Side-chain replacements in a minibinder for a Pluralibacter monooxygenase

The target is antibiotic biosynthesis monooxygenase from Pluralibacter: MRKNILAELTLSEETLSSITPLINELATQSRSDKGCIRYEVFKKMSSIVIIEVWVDDAALEEHKTKKHFTDLVKFIETNDVELTISELLPF

The starting binder has 94 residues: NNHGSYKFNLRYYIIRMIENGKLTDEFLESFDVEELLSIMAIVILYMEAKGLDASPYQEELRRFVDSGDESEESREEVAKVILAMYEDIMEAEQ

Folding the sequences together gives this model.
Amino acid sequence: MRKNILAELTLSEETLSSITPLINELATQSRSDKGCIRYEVFKKMSSIVIIEVWVDDAALEEHKTKKHFTDLVKFIETNDVELTISELLPF
Amino acid sequence: NNHGSYKFNLRYYIIRMIENGKLTDEFLESFDVEELLSIMAIVILYMEAKGLDASPYQEELRRFVDSGDESEESREEVAKVILAMYEDIMEAEQ
């Protein structure tokens, strides 16, 4: 069963500037992760919104082990960033 | 977390790695000593929640923290202890 993910990073405008290189690398590498069907990054005010589609849960969980993902985890742990993750169901 | 929407945090992330069989040597290579000690503390809490005796690992965590050693050798030692804790968890689930 495909996994449709909405990820939202809530952060200040100052933090947006510093996270941008990391987000670009995350998006580039995530599109190459096994089982990634879609990985699209948007900006909403000072929030970063990511729409992801993965072939299955195993692909999504493997993606979370990759360096480009752990780099995001490290950034969140050392900066004032809130990440909210939602699973989206087909209509 | 199975509730459709959640706020990401390190504790939940590590619990997911434990439960999905992803707390591997390769995964731990991404982290420095300070980060591994945070992970170790979370794994200790997980063991306690499962009713396992984590007291020897509490003593080792205290020793690692008190040493303040951030060398690669120390990083590898902390990682090895985390993997041993993970093996204890997997053994208990049989």

The site comprises a largely helical stretch of the target, from E61 to E77, and a strand from E82 to E87. All structures and binding effects here are inferred by computation rather than observed. Every replacement is made in the binder, starting from the best design so far, called the current lead.

Round 1. Q: What consequence do R16K and E35R have for predicted binding? A: Predicted binding becomes weaker, and both are dropped. In helix 1, R16 forms a salt bridge with the target's E61, which K16 merely touches. In helix 3, E35 pairs with the target's K74, whereas R35 turns to E77 and T78. Losing these charge pairs may be the cost, though neither replacement is isolated.

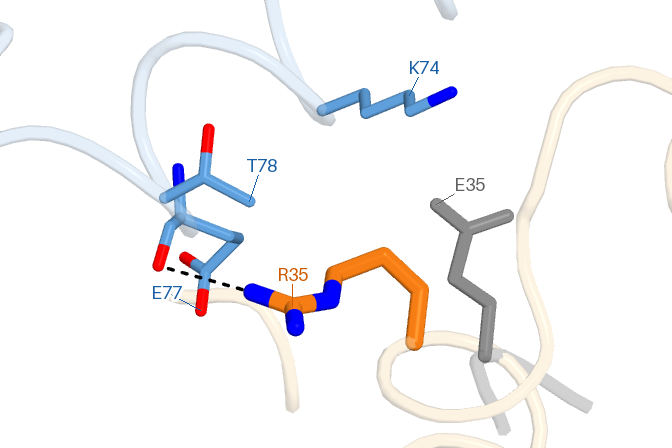
E35R near the target's K74, E77 and T78, with the old side chain gray, the new one orange and target residues blue. Throughout, dashed lines are the polar contacts of just the one model drawn; the description keeps to bonds found in a majority of the models.

Round 2. Q: Would the S30N variant be expected to bind less well than the current lead? A: No; better binding is predicted, and S30N is kept. In helix 2, asparagine retains serine's contacts with the target's T70 and K74, adding contact with K67 and a hydrogen bond to the T65 backbone. The longer amide probably reaches a partner that serine cannot.

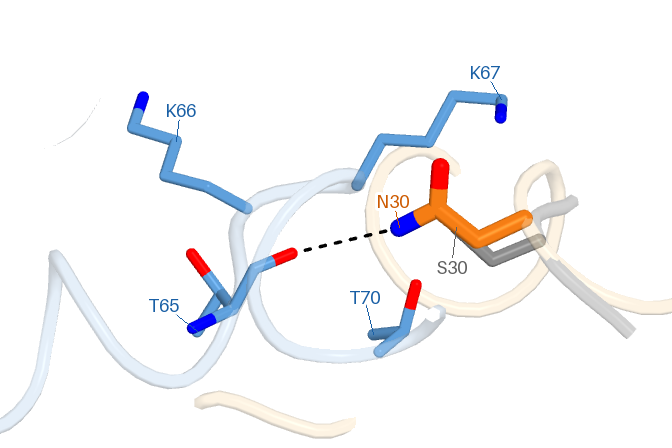
S30N beside the target's T65, K66, K67 and T70.

Round 3. Q: What do S5R and F8M do to the strength of the modelled complex? A: They are predicted to strengthen it, and both carry forward. In the N-terminal loop, R5 trades serine's hydrogen bond to the target's S86 for contact with T84. M8 keeps phenylalanine's contacts with the target's F69, V73 and L83 and also reaches I76 and I85. Flexible methionine may fit this hydrophobic patch better, although credit belongs to the pair. The binder's R16 loses its salt bridge.

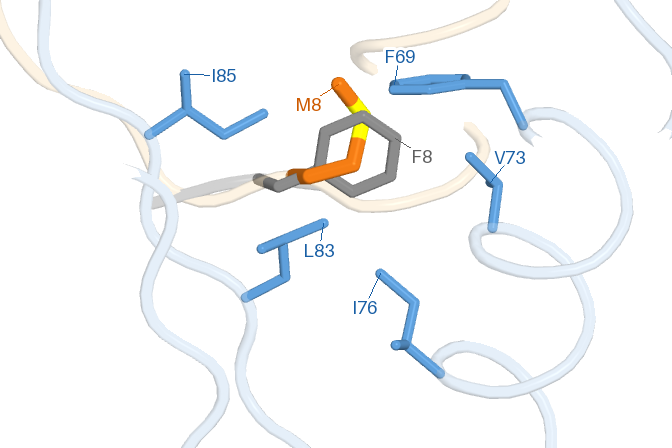
F8M among the target's F69, V73, I76, L83 and I85.

Round 4. Q: Is the M17L version predicted to be a better binder than the current lead? A: No, it is predicted to be far poorer and is discarded. M17, in helix 1, only grazes the target's K64 and T65, and leucine grazes just T65. Yet the binder's F27 and N30 both lose hold of T65, suggesting that methionine helps position helix 2.

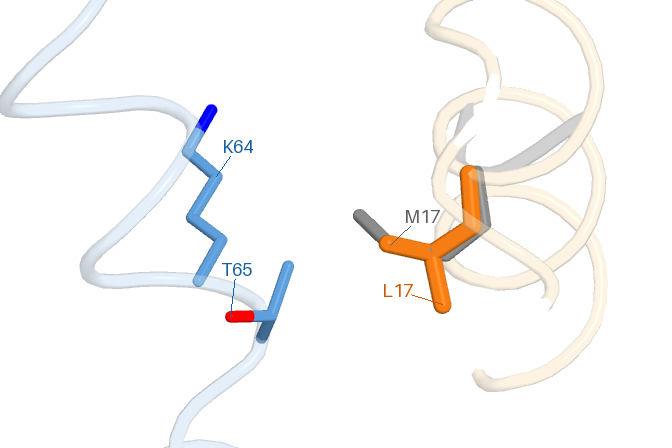
M17L near the target's K64 and T65.

Round 5. Q: What consequence does M8L have for predicted binding? A: Modelled binding weakens, so M8 stays. Leucine keeps the backbone hydrogen bond to the target's L83 and still meets F69 and I85, but misses V73 and I76. Hydrophobicity alone seems insufficient here: the shorter, branched side chain apparently cannot span the patch.

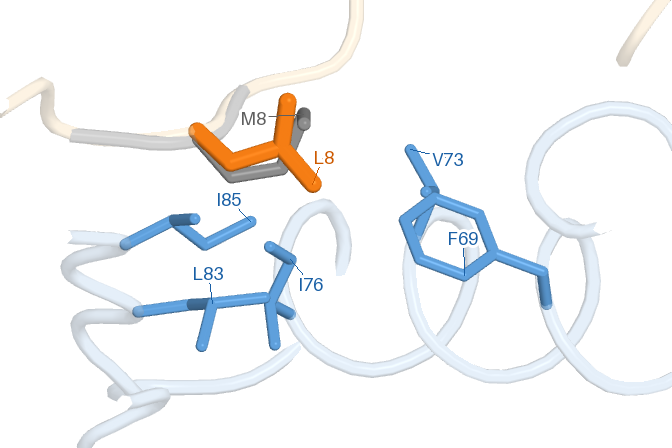
M8L with the target's F69, V73, I76, L83 and I85.

Round 6. Q: Would the N9T, M17L variant be expected to bind less well than the current lead? A: Yes, weaker binding is predicted, and neither is kept. Loop residue 9 only skims the target as either asparagine or threonine. With L17, the binder's F27 and N30 again disengage from the target's T65. The setback is smaller than for M17L alone, which the contacts do not explain.

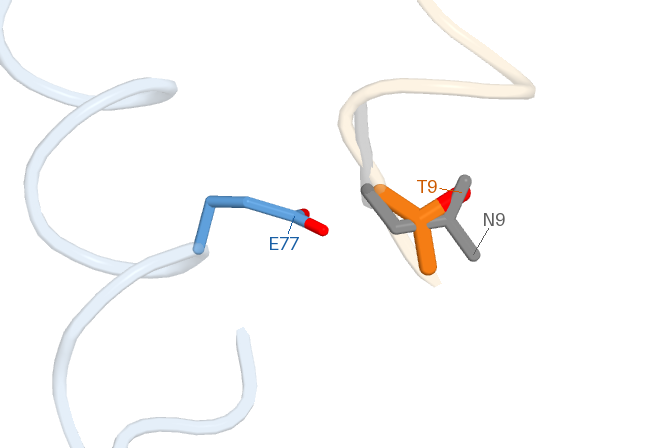
N9T near the target's E77.

Round 7. Q: What do F27R and N30Y do to the strength of the modelled complex? A: They greatly weaken it in the model and are rejected. No reliable bound arrangement emerges. In the current lead's helix 2, F27 rests against the target's T65 and N30 bonds to its backbone. Arginine adds charge near the target's lysines and tyrosine adds bulk; either could disrupt the fit.

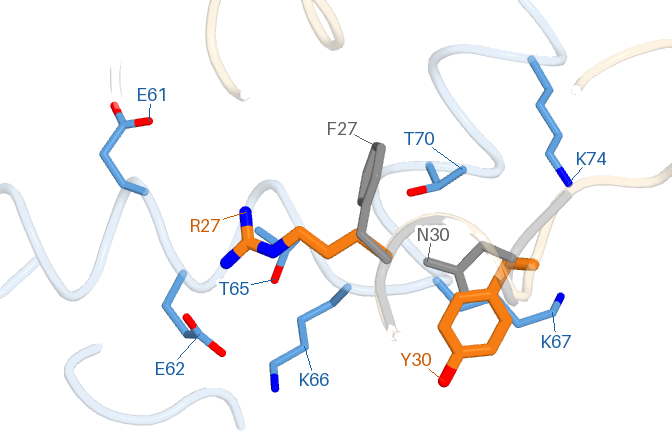
N30Y and F27R laid onto the earlier design's pose, near the target's T65, K67, T70 and K74.

Round 8. Q: Is the M8D, L10Y version predicted to be a better binder than the current lead? A: No, it is computed to be much poorer and is set aside. D8 makes no lasting contact, while Y10, in helix 1, preserves leucine's contacts with the target's E77. The binder shifts and loses backbone hydrogen bonds to the target's strand. A carboxylate facing the hydrophobic patch is the likelier cause, though it is not tested alone.

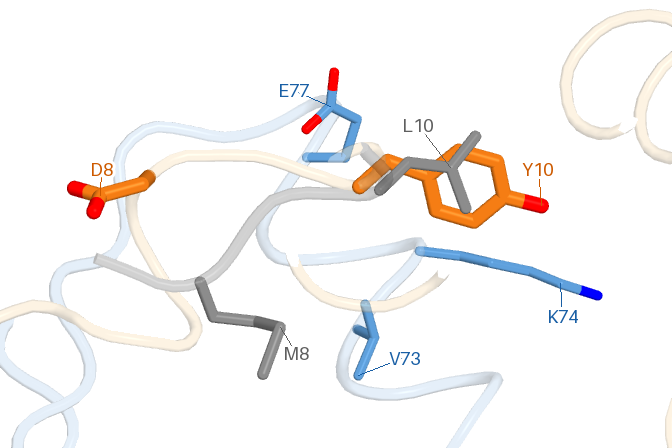
M8D and L10Y near the target's V73, K74 and E77, with the old binder laid onto the new pose.

Round 9. Q: What consequence do G4H and Y13E have for predicted binding? A: Predicted binding becomes far weaker, and both are dropped. The binder's placement is now uncertain. Loop residue G4 had a backbone hydrogen bond to the target's E87. Y13, in helix 1, lay against the target's F69 and V73 while bonding to T70 and the K64 backbone. Glutamate probably cannot serve this combined nonpolar and polar role, and histidine may constrain the loop.

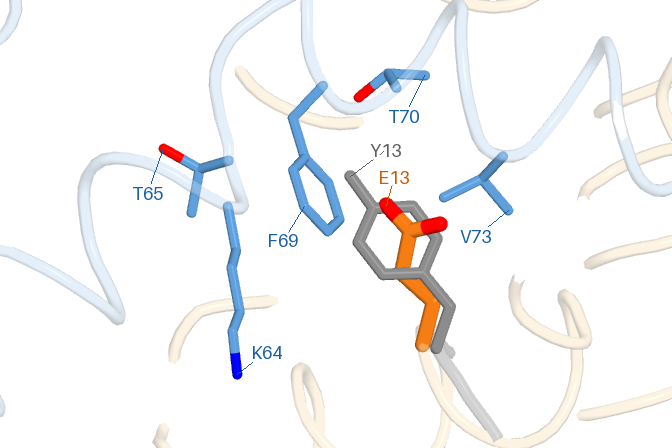
Y13E laid onto the earlier design's pose, beside the target's K64, F69, T70 and V73.

Round 10. Q: Would the N20Q, F27V variant be expected to bind less well than the current lead? A: Yes, weaker binding is expected, so the current lead stands. In helix 1, Q20 touches the target's E61 without asparagine's hydrogen bond. V27 still meets the target's T65, but the binder's M8 loses contact with F69. The smaller valine may let the interface settle differently, although the two effects cannot be separated.

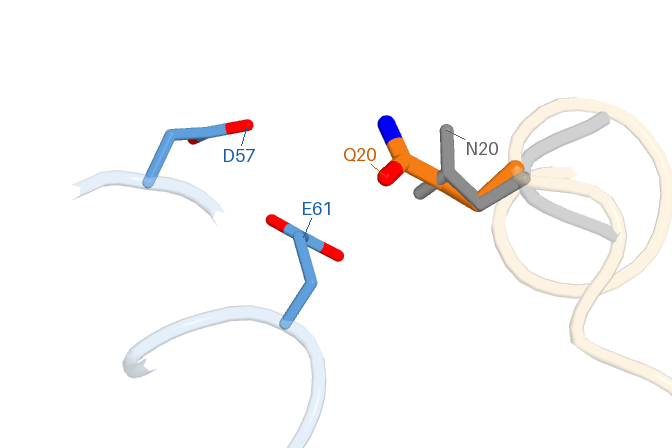
N20Q near the target's D57 and E61.

Round 11. Q: What do Y13P and F27L do to the strength of the modelled complex? A: They are predicted to weaken it sharply, and neither survives. The model finds no dependable placement. Proline removes the tyrosine ring and hydroxyl that engage the target's helix, and it may distort helix 1. Leucine also replaces the ring lying against the target's T65.

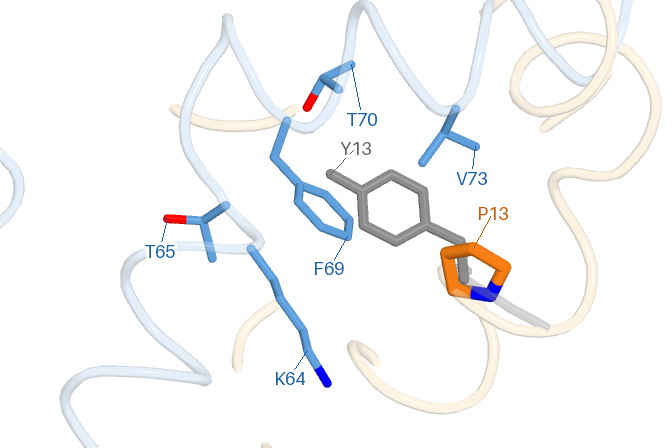
Y13P laid onto the earlier design's pose, near the target's K64, F69, T70 and V73.

Round 12. Q: Is the K22R, F31L version predicted to be a better binder than the current lead? A: No, it is modelled as far poorer and is discarded. Both positions lie in loops: K22 forms a salt bridge with the target's E62, and F31 leans on T70 and K74. The replacements preserve charge and hydrophobicity, so shape may matter, but without a trustworthy pose the contacts offer no explanation.

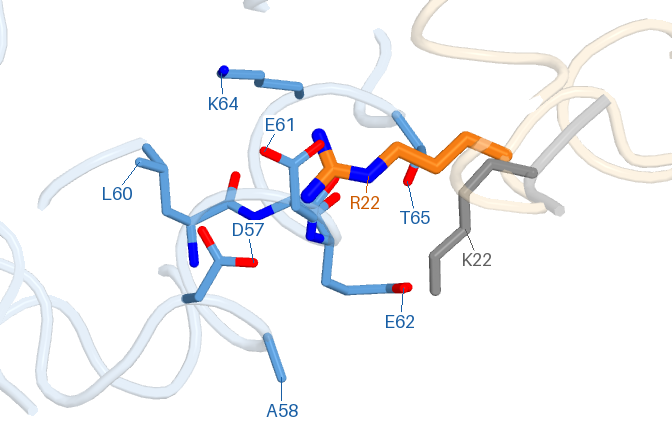
K22R laid onto the earlier design's pose, near the target's E61, E62 and T65.

Round 13. Q: What consequence do R16D and R62Q have for predicted binding? A: Predicted binding becomes stronger, and both join the current lead. R16 has no stable partner by now, whereas D16 forms a salt bridge with the target's K64, despite the like charge of E61 nearby. That pairing plausibly helps. The binder's residue 62, in helix 4, has no steady target contact before or after, but an indirect contribution remains possible.

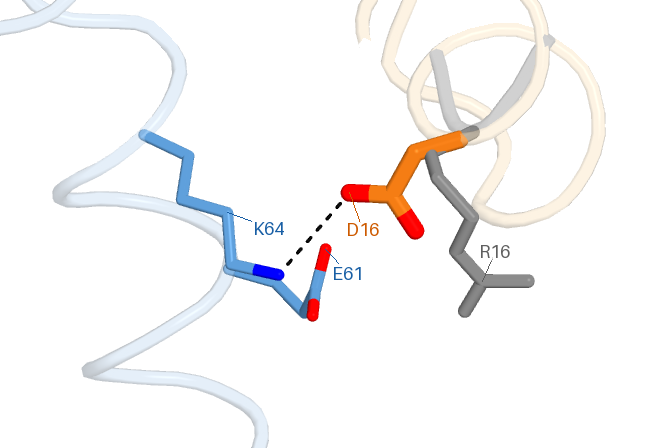
R16D with the target's E61 and K64.

Round 14. Q: Would the N20H, F27Y variant be expected to bind less well than the current lead? A: Yes, far weaker binding is predicted, and both are rejected. H20 still touches the target's E61, and Y27 still touches T65. The binder's N30 loses a hydrogen bond to the target's T70, and R5 slips off S86, but such modest changes hardly explain so large a drop.

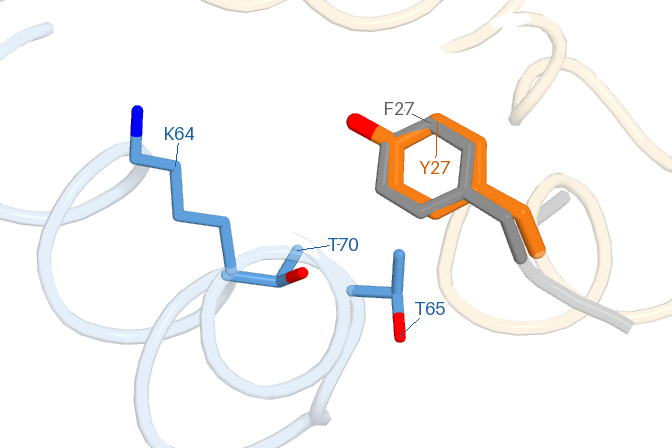
F27Y near the target's K64, T65 and T70.

Round 15. Q: What do N9G and Y13V do to the strength of the modelled complex? A: They greatly weaken the modelled complex and are dropped. No convincing pose remains. Valine lacks tyrosine's reach across the target's F69 and V73 and its hydrogen-bonding hydroxyl, which may be decisive. Glycine removes little direct contact but could loosen the loop.

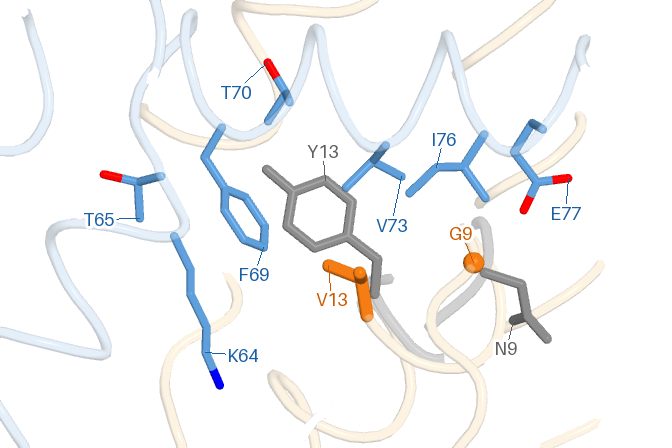
Y13V and N9G near the target's K64, F69, T70, V73 and E77.

Round 16. Q: Is the L10M, F31Q version predicted to be a better binder than the current lead? A: No, it is predicted to be much poorer, and neither is kept. M10 keeps leucine's contacts with the target's E77 and adds V73 and K74. Q31 exchanges phenylalanine's packing for a hydrogen bond to the target's K74, while the binder's F27 and N30 leave T65. The ring may help seat helix 2, though methionine could share responsibility.

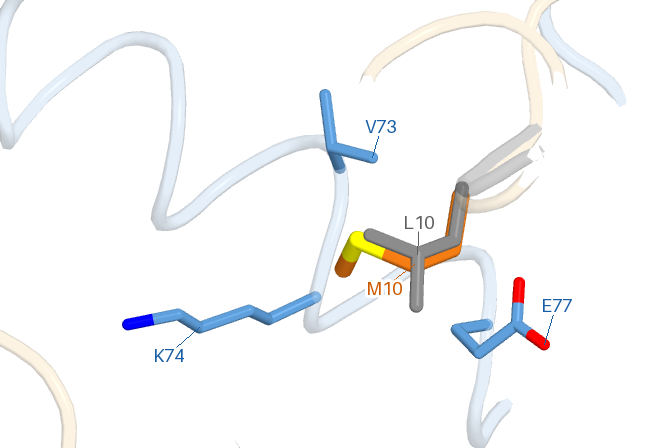
L10M beside the target's V73, K74 and E77.

Round 17. Q: What consequence does D16E have for predicted binding? A: Essentially none; predicted binding is about the same, and D16 stays. Glutamate keeps the salt bridge to the target's K64 and avoids the close approach to E61. This suggests that either acidic side chain suits the position.

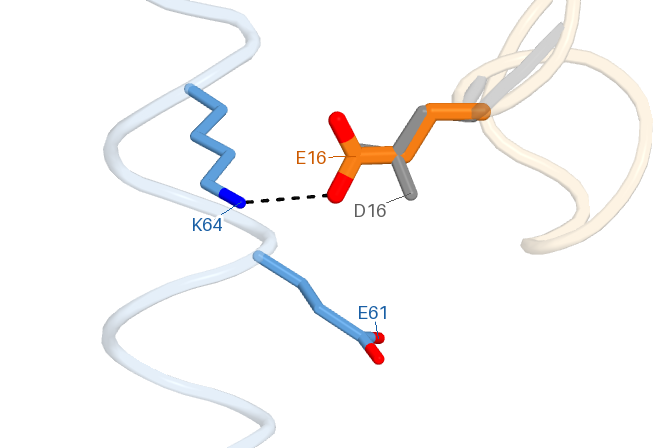
D16E with the target's E61 and K64.

The best design comes from round 13, carries S5R, F8M, R16D, S30N and R62Q, and is predicted to bind far better than the start: NNHGRYKMNLRYYIIDMIENGKLTDEFLENFDVEELLSIMAIVILYMEAKGLDASPYQEELQRFVDSGDESEESREEVAKVILAMYEDIMEAEQ

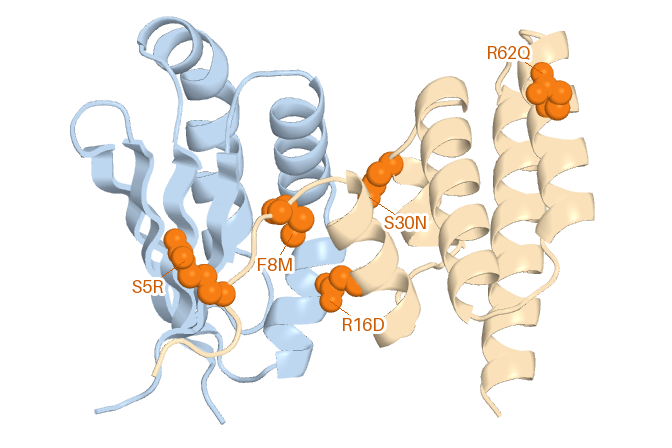
The final complex, with the target pale blue, the binder pale orange and side chains that differ from the start as orange spheres.

The predictions favor a binder whose residues 6 and 8 form backbone hydrogen bonds with the target's strand. Position 8 is best served by long, flexible methionine covering the target's F69, V73, I76, L83 and I85. Along the target's helices, they favor tyrosine at binder position 13, asparagine at 30 to reach the T65 backbone, and an acid at 16 facing K64. Methionine at 17 appears to support these contacts indirectly.

They also favor retaining the binder's F27 and F31, and the salt bridges from its K22 and E35 to the target's E62 and K74. This advice, like that for Y13 and the choice of an acid at 16, rests on paired replacements. The changes to avoid, on these predictions, are leucine at 8 or 17, charge facing the hydrophobic patch, and loss of the aromatic rings at 13, 27 and 31.